Scientist: The target is a SirA-like protein from Gammaproteobacteria: MIIAKTIDAKGLSCPLPLLKAKQGLHQIDAGECVEVLATDAGSVRDFHAFVALTAHVMVEFLEHQDHYRYVIQKA

The starting antibody Fv, numbered sequentially along each chain, is: VH: EVQLVESGGGLIQPGGSLRLSCAASGFTFSIYPMSWVRQAPGKGLEWVSVIDIFGNTFYADSVKGRFTISRDNSKNTLYLQMSSLRAEDTAVYYCARNNFIYLEYWGQGTMVTVSS VL: DIQMTQSPFTLSASVGDRVTITCRASQSIGNRLNWYQQKPGKAPKLLIYAVNNLQSGVPSRFSGSESGTDFTLTISSLQPEDFATYYCQQQHGGIITFGQGTKVEIK

Folding the sequences together gives this model.
Amino acid sequence: MIIAKTIDAKGLSCPLPLLKAKQGLHQIDAGECVEVLATDAGSVRDFHAFVALTAHVMVEFLEHQDHYRYVIQKA
Amino acid sequence: EVQLVESGGGLIQPGGSLRLSCAASGFTFSIYPMSWVRQAPGKGLEWVSVIDIFGNTFYADSVKGRFTISRDNSKNTLYLQMSSLRAEDTAVYYCARNNFIYLEYWGQGTMVTVSS
Amino acid sequence: DIQMTQSPFTLSASVGDRVTITCRASQSIGNRLNWYQQKPGKAPKLLIYAVNNLQSGVPSRFSGSESGTDFTLTISSLQPEDFATYYCQQQHGGIITFGQGTKVEIK
Repeated sequence: MIIAKTIDAKGLSCPLPLLKAKQGLHQIDAGECVEVLATDAGSVRDFHAFVALTAHVMVEFLEHQDHYRYVIQKA
Repeated sequence: EVQLVESGGGLIQPGGSLRLSCAASGFTFSIYPMSWVRQAPGKGLEWVSVIDIFGNTFYADSVKGRFTISRDNSKNTLYLQMSSLRAEDTAVYYCARNNFIYLEYWGQGTMVTVSS
Repeated sequence: DIQMTQSPFTLSASVGDRVTITCRASQSIGNRLNWYQQKPGKAPKLLIYAVNNLQSGVPSRFSGSESGTDFTLTISSLQPEDFATYYCQQQHGGIITFGQGTKVEIK
């Protein structure tokens, strides 16, 4: 996987992590990935709802002790 | 450490009912979709059902109307209520934790035998 | 529903051989293709997710690739612990489908 953009959204409240992820996805080519780091637990629900409604793929989701890591591949 | 432990399997006559349970530990249960996957003796894997983090449920055609997946996030437990059981439902039933598009962690399974 | 056709059903190989298993989707699934290993009497284990990403702890001799709707699992140098059954799996629209499985036997 090619991570073309990393977004540090730690400390940001919903819906900001998702909004920044959408902006990042617009700026990359199909097949490339956006990495998003977030701390708000509500981001998990936002990203589940988002990828369910799009052709983008959550390639990686990790629950760390102090944050979440999302890697989303653009369709 | 992620652990998934299935229970409730056994021998049942056709037309009968069973409820399977899967006890989860080592992770935040409520933020992962959960699946049941079964495997008949000597056969391949067959997905049965999934429940997402919003409570939406999806079923394989072979079990629709007979099986109900549910979860209790306060008990970290996944359930499969099986009714109108048939011989072809005989299988080991696995609980699995979904990571969006893949089944990241699996339990060891519980055997269900449907036989006269 | 999307059908996953896996081949071969059985494969015999010697330690050190390069082993290739293929899986064909009946329609486009993008990169939503995963591979699992199952040893007798054990639960399946995830090997590879999203075509070519190795799960933690999986040896680098395992790799995955795709061409259109054809997906390939490769073991570059077969080891004794690699004899098992391998399954591909896809997810589309909430529905999950597995291939029939490929049993890899040591010659």

All structures and outcomes here are computed predictions, untested by experiment.

What does heavy-chain Tyr32→His + Phe100→Arg do?

Colleague: Computed binding goes down sharply, and no reliable pose emerges. In the starting design, Tyr32 in CDR-H1 lies against target Phe61 and hydrogen-bonds to Glu63, while Phe100 in CDR-H3 rests on target His48, Val51, Met58 and Phe61. That largely nonpolar patch probably suits a charged arginine poorly.

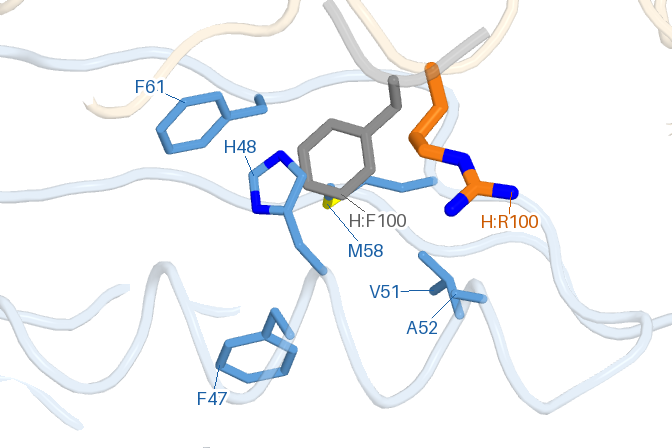
Heavy-chain Phe100→Arg near target His48, Val51, Met58 and Phe61, with the old side chain gray, the new one orange and target residues blue. Dashes in these pictures mark polar contacts in a single prediction; some don't hold up in repeat predictions, and the text doesn't count them.

Scientist: And heavy-chain Thr28→Ser + Ile53→Pro?

Colleague: This design is predicted to bind much more weakly than the start, with no dependable placement. Thr28 normally hydrogen-bonds to target Glu63, and Ile53 in CDR-H2 covers target Arg45 and His48. Serine keeps a hydroxyl, whereas proline may distort the loop.

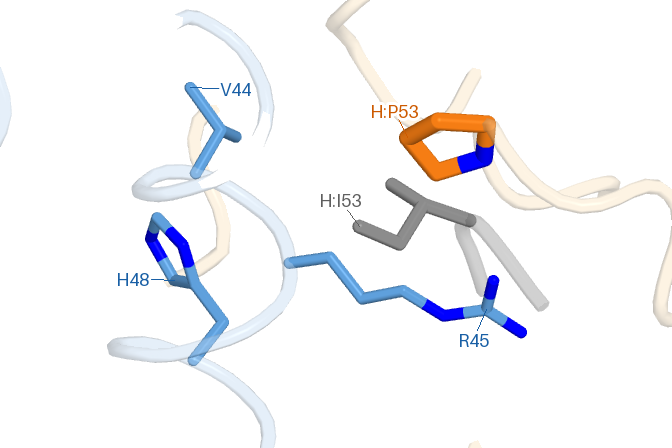
Heavy-chain Ile53→Pro beside target Val44, Arg45 and His48.

Scientist: What about heavy-chain Asn99→Phe + Phe100→Tyr?

Colleague: The modelled interface deteriorates severely, leaving the pose uncertain. Asn99 hydrogen-bonds to the backbone of target Phe61, which a phenylalanine side chain cannot do. Tyrosine also brings a hydroxyl toward the nonpolar patch. The starting design stays.

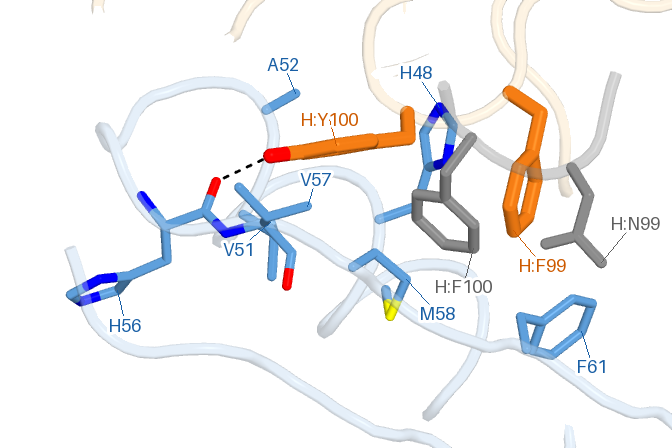
Heavy-chain Asn99→Phe + Phe100→Tyr near target His48, Val51, Met58 and Phe61.

Scientist: How does heavy-chain Asp52→Asn + light-chain Asn31→Arg fare?

Colleague: Computed binding goes up, so both substitutions carry forward. Arg31 in CDR-L1 keeps the hydrogen bond to target Gln73 and now also lies against it, plausibly thanks to its length. Heavy-chain position 52 has no stable target contact either way. Elsewhere, heavy-chain Ile53 gains a backbone hydrogen bond to target Arg45, and Asn99 settles against target Phe61. Neither substitution can be credited alone.

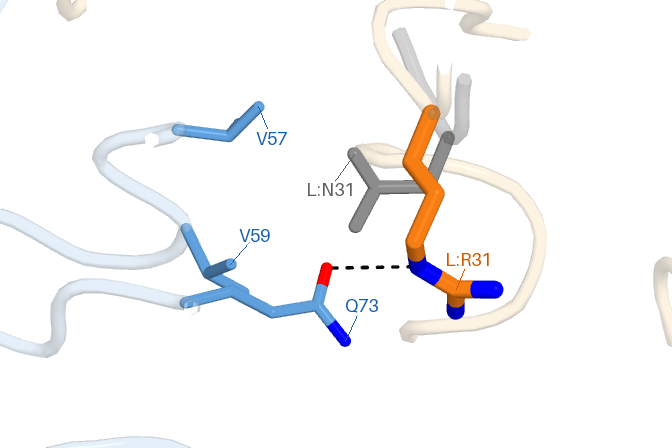
Light-chain Asn31→Arg near target Val57, Val59 and Gln73.

Scientist: With those in place, what comes of heavy-chain Thr28→Asn + Tyr32→Ile?

Colleague: The pair is expected to reduce affinity greatly against the best design so far. Both hydrogen bonds to target Glu63 disappear. Asn28 only grazes that residue, and Ile32 scarcely reaches target Phe61, where the tyrosine ring offered a broad face.

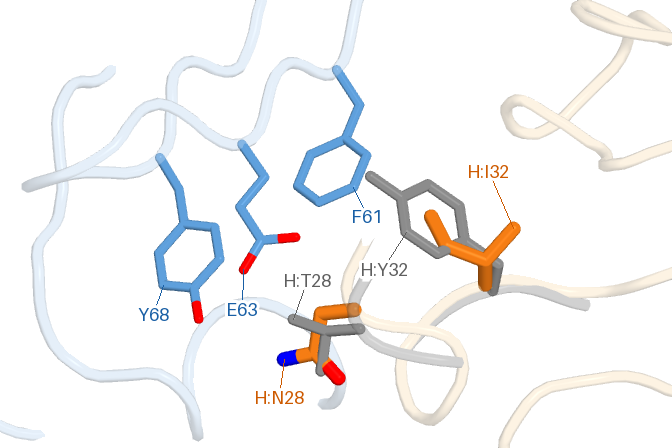
Heavy-chain Thr28→Asn + Tyr32→Ile near target Phe61, Glu63 and Tyr68.

Scientist: And heavy-chain Asn98→Leu + light-chain Gln91→Lys?

Colleague: This design is predicted to bind more tightly, and becomes the best design so far. Neither position, in CDR-H3 and CDR-L3 respectively, touches the target consistently before or after, so the contacts do not explain the gain.

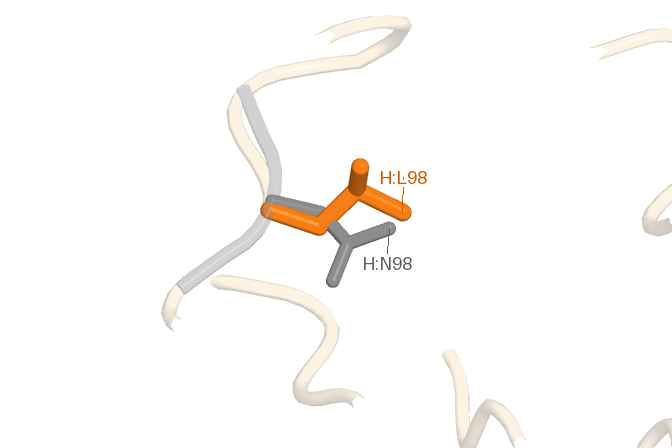
Heavy-chain Asn98→Leu, with no target residue close enough to be drawn.

Scientist: What happens with heavy-chain Ile53→Asn + Phe100→Leu?

Colleague: Computed binding falls steeply, and no trustworthy pose remains. Ile53 covers target Val44, Arg45 and His48 in the best design so far, and asparagine offers less nonpolar surface for that job. Leucine is hydrophobic but lacks the flat ring that spans target His48, Met58 and Phe61.

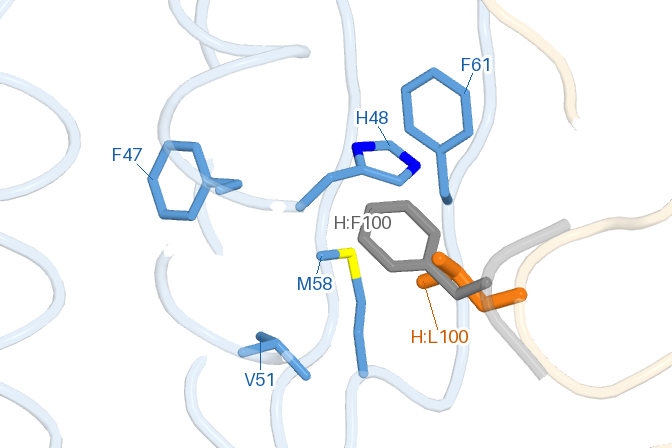
Heavy-chain Phe100→Leu near target Phe47, His48, Val51, Met58 and Phe61.

Scientist: What about heavy-chain Phe27→Leu + Tyr32→Val?

Colleague: The modelled interface deteriorates markedly. Phe27 only brushes target Glu63, and Leu27 makes no lasting contact. Val32 loses both of tyrosine's partners, target Phe61 and Glu63, presumably being too short, and heavy-chain Asn99 no longer packs against Phe61.

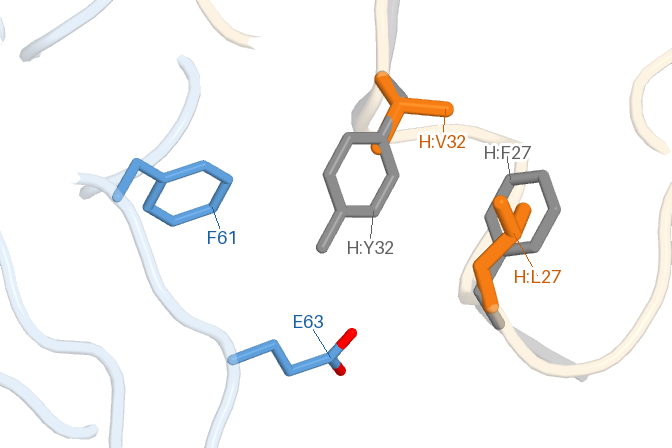
Heavy-chain Phe27→Leu + Tyr32→Val near target Phe61 and Glu63.

Scientist: How about heavy-chain Ile31→Val + Phe54→Leu?

Colleague: Much weaker binding is predicted. Ile31 bridges target Val44, Phe61 and Glu63, but valine, one carbon smaller, keeps only Val44. Phe54 covers helix residues Arg45, His48 and Ala49 of the target, while leucine keeps only Arg45. Although heavy-chain Phe100 picks up target Phe47, the pattern suggests that size matters as well as hydrophobicity.

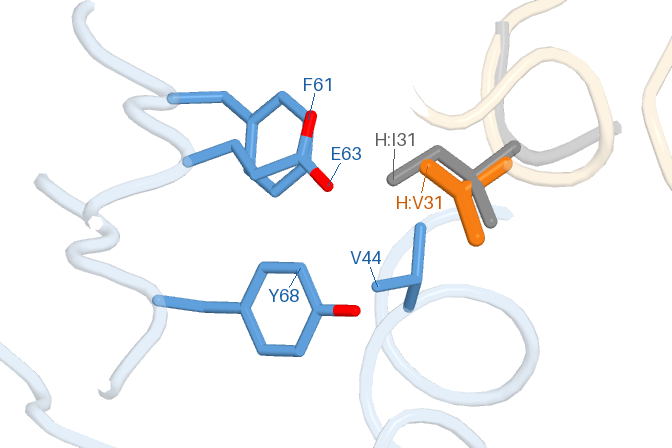
Heavy-chain Ile31→Val near target Val44, Phe61, Glu63 and Tyr68.

Scientist: And heavy-chain Tyr32→Ala + light-chain Asn53→Phe?

Colleague: Computed binding goes down. Ala32 gives up target Phe61 and Glu63, and its neighbour Ile31 also loses Glu63. In CDR-L2, Phe53 rests on target Met1 and Val59, where asparagine hardly reached Met1. That new nonpolar contact may offset part of the loss, but it is never tried alone.

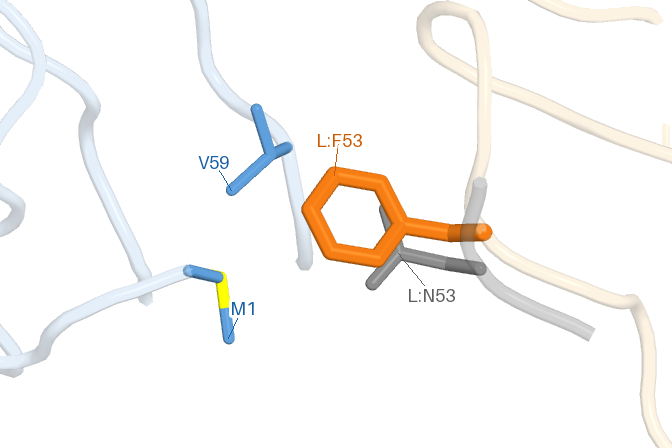
Light-chain Asn53→Phe beside target Met1 and Val59.

Scientist: What does heavy-chain Pro33→Val + Ile53→Thr give?

Colleague: It is expected to reduce affinity substantially. Val33 loses proline's contact with target His48, and heavy-chain Phe54 leaves His48 too. The smaller, more polar Thr53 keeps its backbone hydrogen bond to target Arg45 but none of isoleucine's packing. Uncovering the helix seems to outweigh a new hydrogen bond from light-chain Arg32 to the backbone of target Thr54.

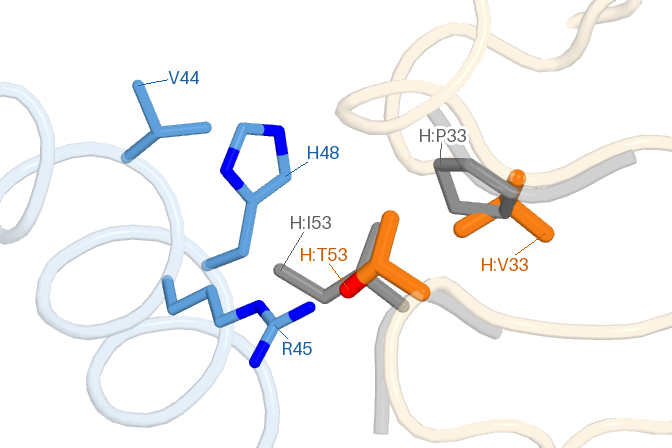
Heavy-chain Pro33→Val + Ile53→Thr near target Val44, Arg45 and His48.

Scientist: What about heavy-chain Asn99→Tyr + light-chain Arg32→Tyr?

Colleague: The modelled interface deteriorates badly, with no convincing pose. Both original side chains hydrogen-bond to target backbone: Asn99 at Phe61, and Arg32 at Ala55 and His56, while also leaning on Val57. Rigid tyrosine rings probably cannot reproduce that geometry.

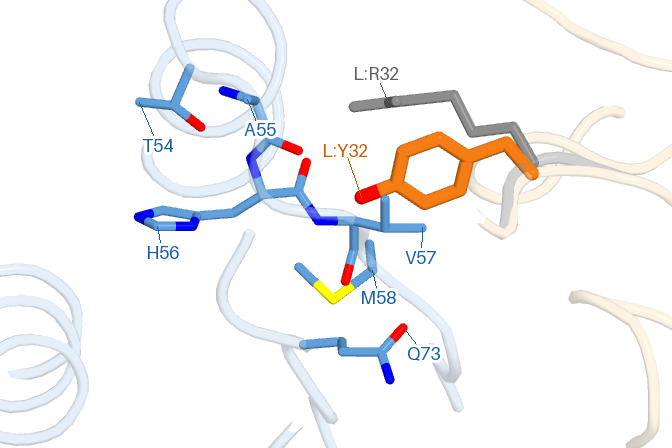
Light-chain Arg32→Tyr, overlaid on the earlier design's pose, near target Thr54, Ala55, His56 and Val57.

Scientist: And heavy-chain Pro33→Asp + Tyr102→Arg?

Colleague: The pair is expected to enhance affinity, and joins the best design so far. Tyr102 in CDR-H3 only skims the target strand from Val59 to Phe61. Arg102 hydrogen-bonds to the Val59 backbone and forms a salt bridge with Glu60, a plausible source of the gain, though not an isolated one. Asp33 has little of proline's contact with target His48.

Elsewhere, light-chain Arg32 shifts from target Val57 toward Thr54 and Ala55, light-chain Ala50 leaves target Val59, and heavy-chain Tyr32 loses its hydrogen bond to target Glu63.

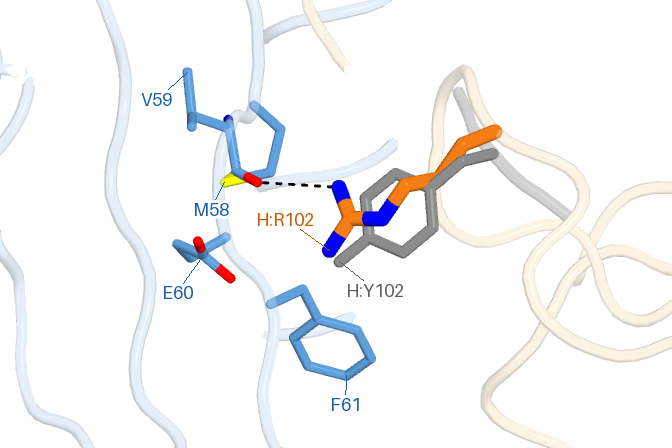
Heavy-chain Tyr102→Arg beside target Met58, Val59, Glu60 and Phe61.

Scientist: From there, what does heavy-chain Phe54→Trp + Arg102→Asn do?

Colleague: Computed binding drops a long way. Trp54 covers the same target residues as phenylalanine, Arg45, His48 and Ala49, although heavy-chain Ile53 loses target Val44 and Phe100 gains target Phe47. The short, neutral Asn102 forfeits both the Glu60 salt bridge and the Val59 hydrogen bond, which looks like the larger cost.

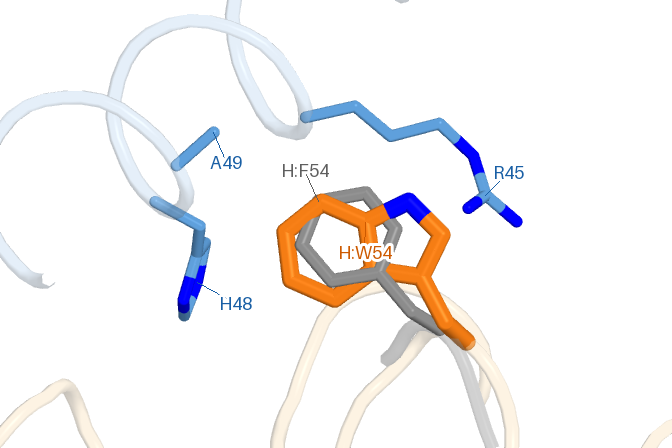
Heavy-chain Phe54→Trp against target Arg45, His48 and Ala49.

Scientist: How does heavy-chain Ile53→Glu + Phe100→Trp fare?

Colleague: It is predicted to bind far more weakly, and its placement is unresolved. Glutamate might seem a match for target Arg45, but it replaces a nonpolar side chain that also covers Val44 and His48. Tryptophan may be too bulky among target His48, Met58 and Phe61.

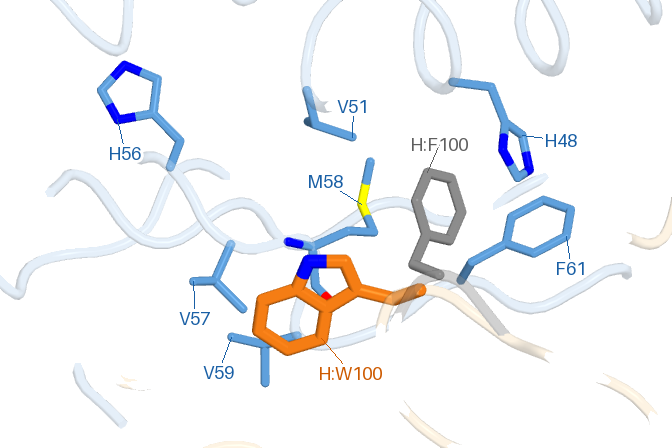
Heavy-chain Phe100→Trp, overlaid on the earlier design's pose, near target His48, Val51, Met58 and Phe61.

Scientist: What about heavy-chain Phe100→Thr + light-chain Arg31→Ser?

Colleague: A large fall in computed binding follows. Thr100 touches target Met58 and hydrogen-bonds to its backbone, but abandons His48 and Phe61. Ser31 is barely within reach of target Gln73, losing arginine's bond and packing. Other contacts shift, with gains at target Val57 and Val59 and losses at Val44, Thr54 and Ala55. One new hydrogen bond seems a poor trade for the ring.

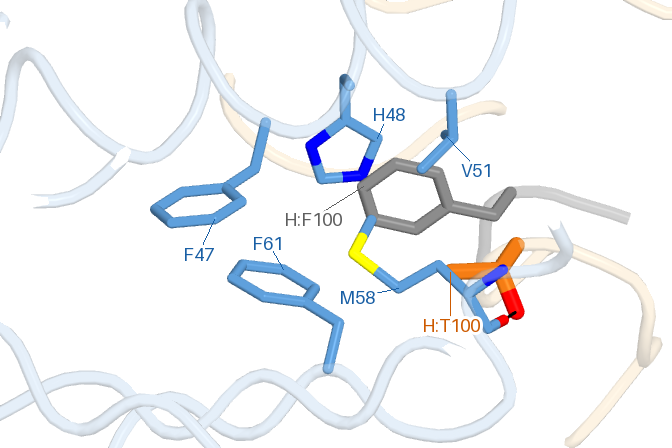
Heavy-chain Phe100→Thr near target His48, Val51, Met58 and Phe61.

Scientist: And heavy-chain Ile31→Thr + Ile53→Val?

Colleague: The modelled interface deteriorates. Thr31 keeps target Val44 but loses Phe61 and Glu63. Val53 still packs on target His48, but no longer on Val44 or Arg45, and light-chain Arg31 loses its packing on target Gln73. Backbone hydrogen bonds appear, from Thr31 to His48 and Val53 to Arg45, yet apparently do not repay the reduced coverage.

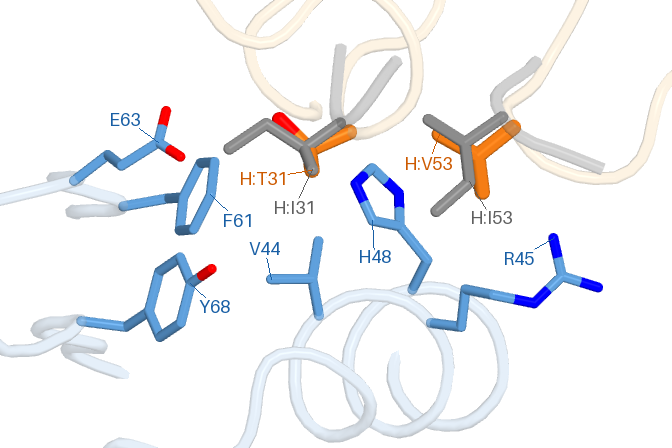
Heavy-chain Ile31→Thr + Ile53→Val near target Val44, Arg45, His48, Phe61 and Glu63.

Scientist: What comes of heavy-chain Phe100→Met + light-chain Tyr49→Phe?

Colleague: The pair is expected to reduce affinity considerably. Met100 retains target His48, Met58 and Phe61, though a flexible chain may fit them less well than a ring. Framework residue Tyr49 lies on target Val59 and Glu60 and hydrogen-bonds to Glu60. Without the hydroxyl, Phe49 hardly meets either. Light-chain Arg32 also slips from target Thr54 and Ala55 back toward Val57.

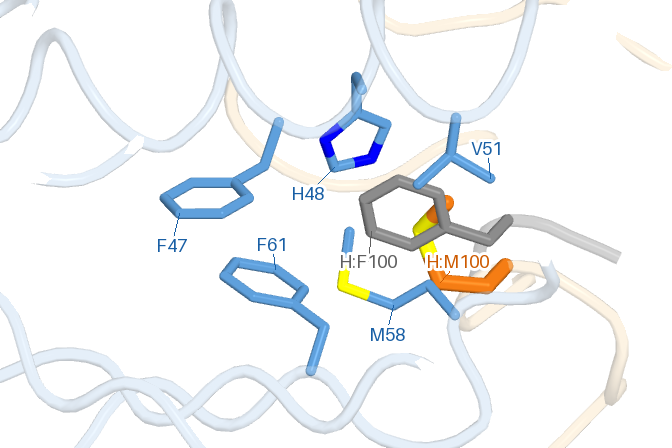
Heavy-chain Phe100→Met near target His48, Val51, Met58 and Phe61.

Scientist: Which design is best overall?

Colleague: The one with heavy-chain Pro33→Asp + Asp52→Asn + Asn98→Leu + Tyr102→Arg and light-chain Asn31→Arg + Gln91→Lys. It is predicted to bind much more tightly than the start, with a confidently modelled interface: VH: EVQLVESGGGLIQPGGSLRLSCAASGFTFSIYDMSWVRQAPGKGLEWVSVINIFGNTFYADSVKGRFTISRDNSKNTLYLQMSSLRAEDTAVYYCARLNFIRLEYWGQGTMVTVSS VL: DIQMTQSPFTLSASVGDRVTITCRASQSIGRRLNWYQQKPGKAPKLLIYAVNNLQSGVPSRFSGSESGTDFTLTISSLQPEDFATYYCQQKHGGIITFGQGTKVEIK

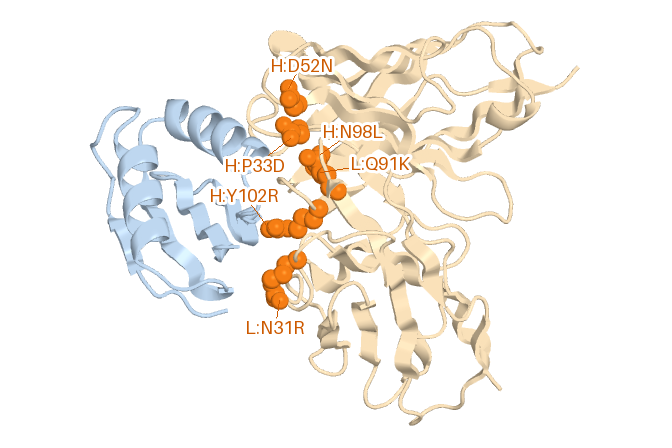
The final complex, with the target pale blue, the binder pale orange and side chains that differ from the start as orange spheres.

Scientist: So what does this target want from a binder?

Colleague: The predictions favor ample nonpolar coverage of the target helix from Val44 to Ala49 and of nearby Met58 and Phe61. Heavy-chain Ile31, Ile53 and Phe54 supply it, with aromatic rings at Tyr32 and Phe100.

Around that core, they favor well-placed polar groups. Heavy-chain Thr28 meets target Glu63, Asn99 meets the Phe61 backbone, and the long, positive Arg102 reaches the Val59 backbone and Glu60. Light-chain Tyr49 also bonds to target Glu60, Arg31 to Gln73, and Arg32 to the backbone from Thr54 to His56.

Since the substitutions come in pairs, individual preferences remain inferences. Still, the predictions argue against shrinking the nonpolar side chains, making heavy-chain position 53 polar, replacing heavy-chain Tyr32 or Phe100, putting rings where side chains bond to target backbone, or removing the partners of target Glu60.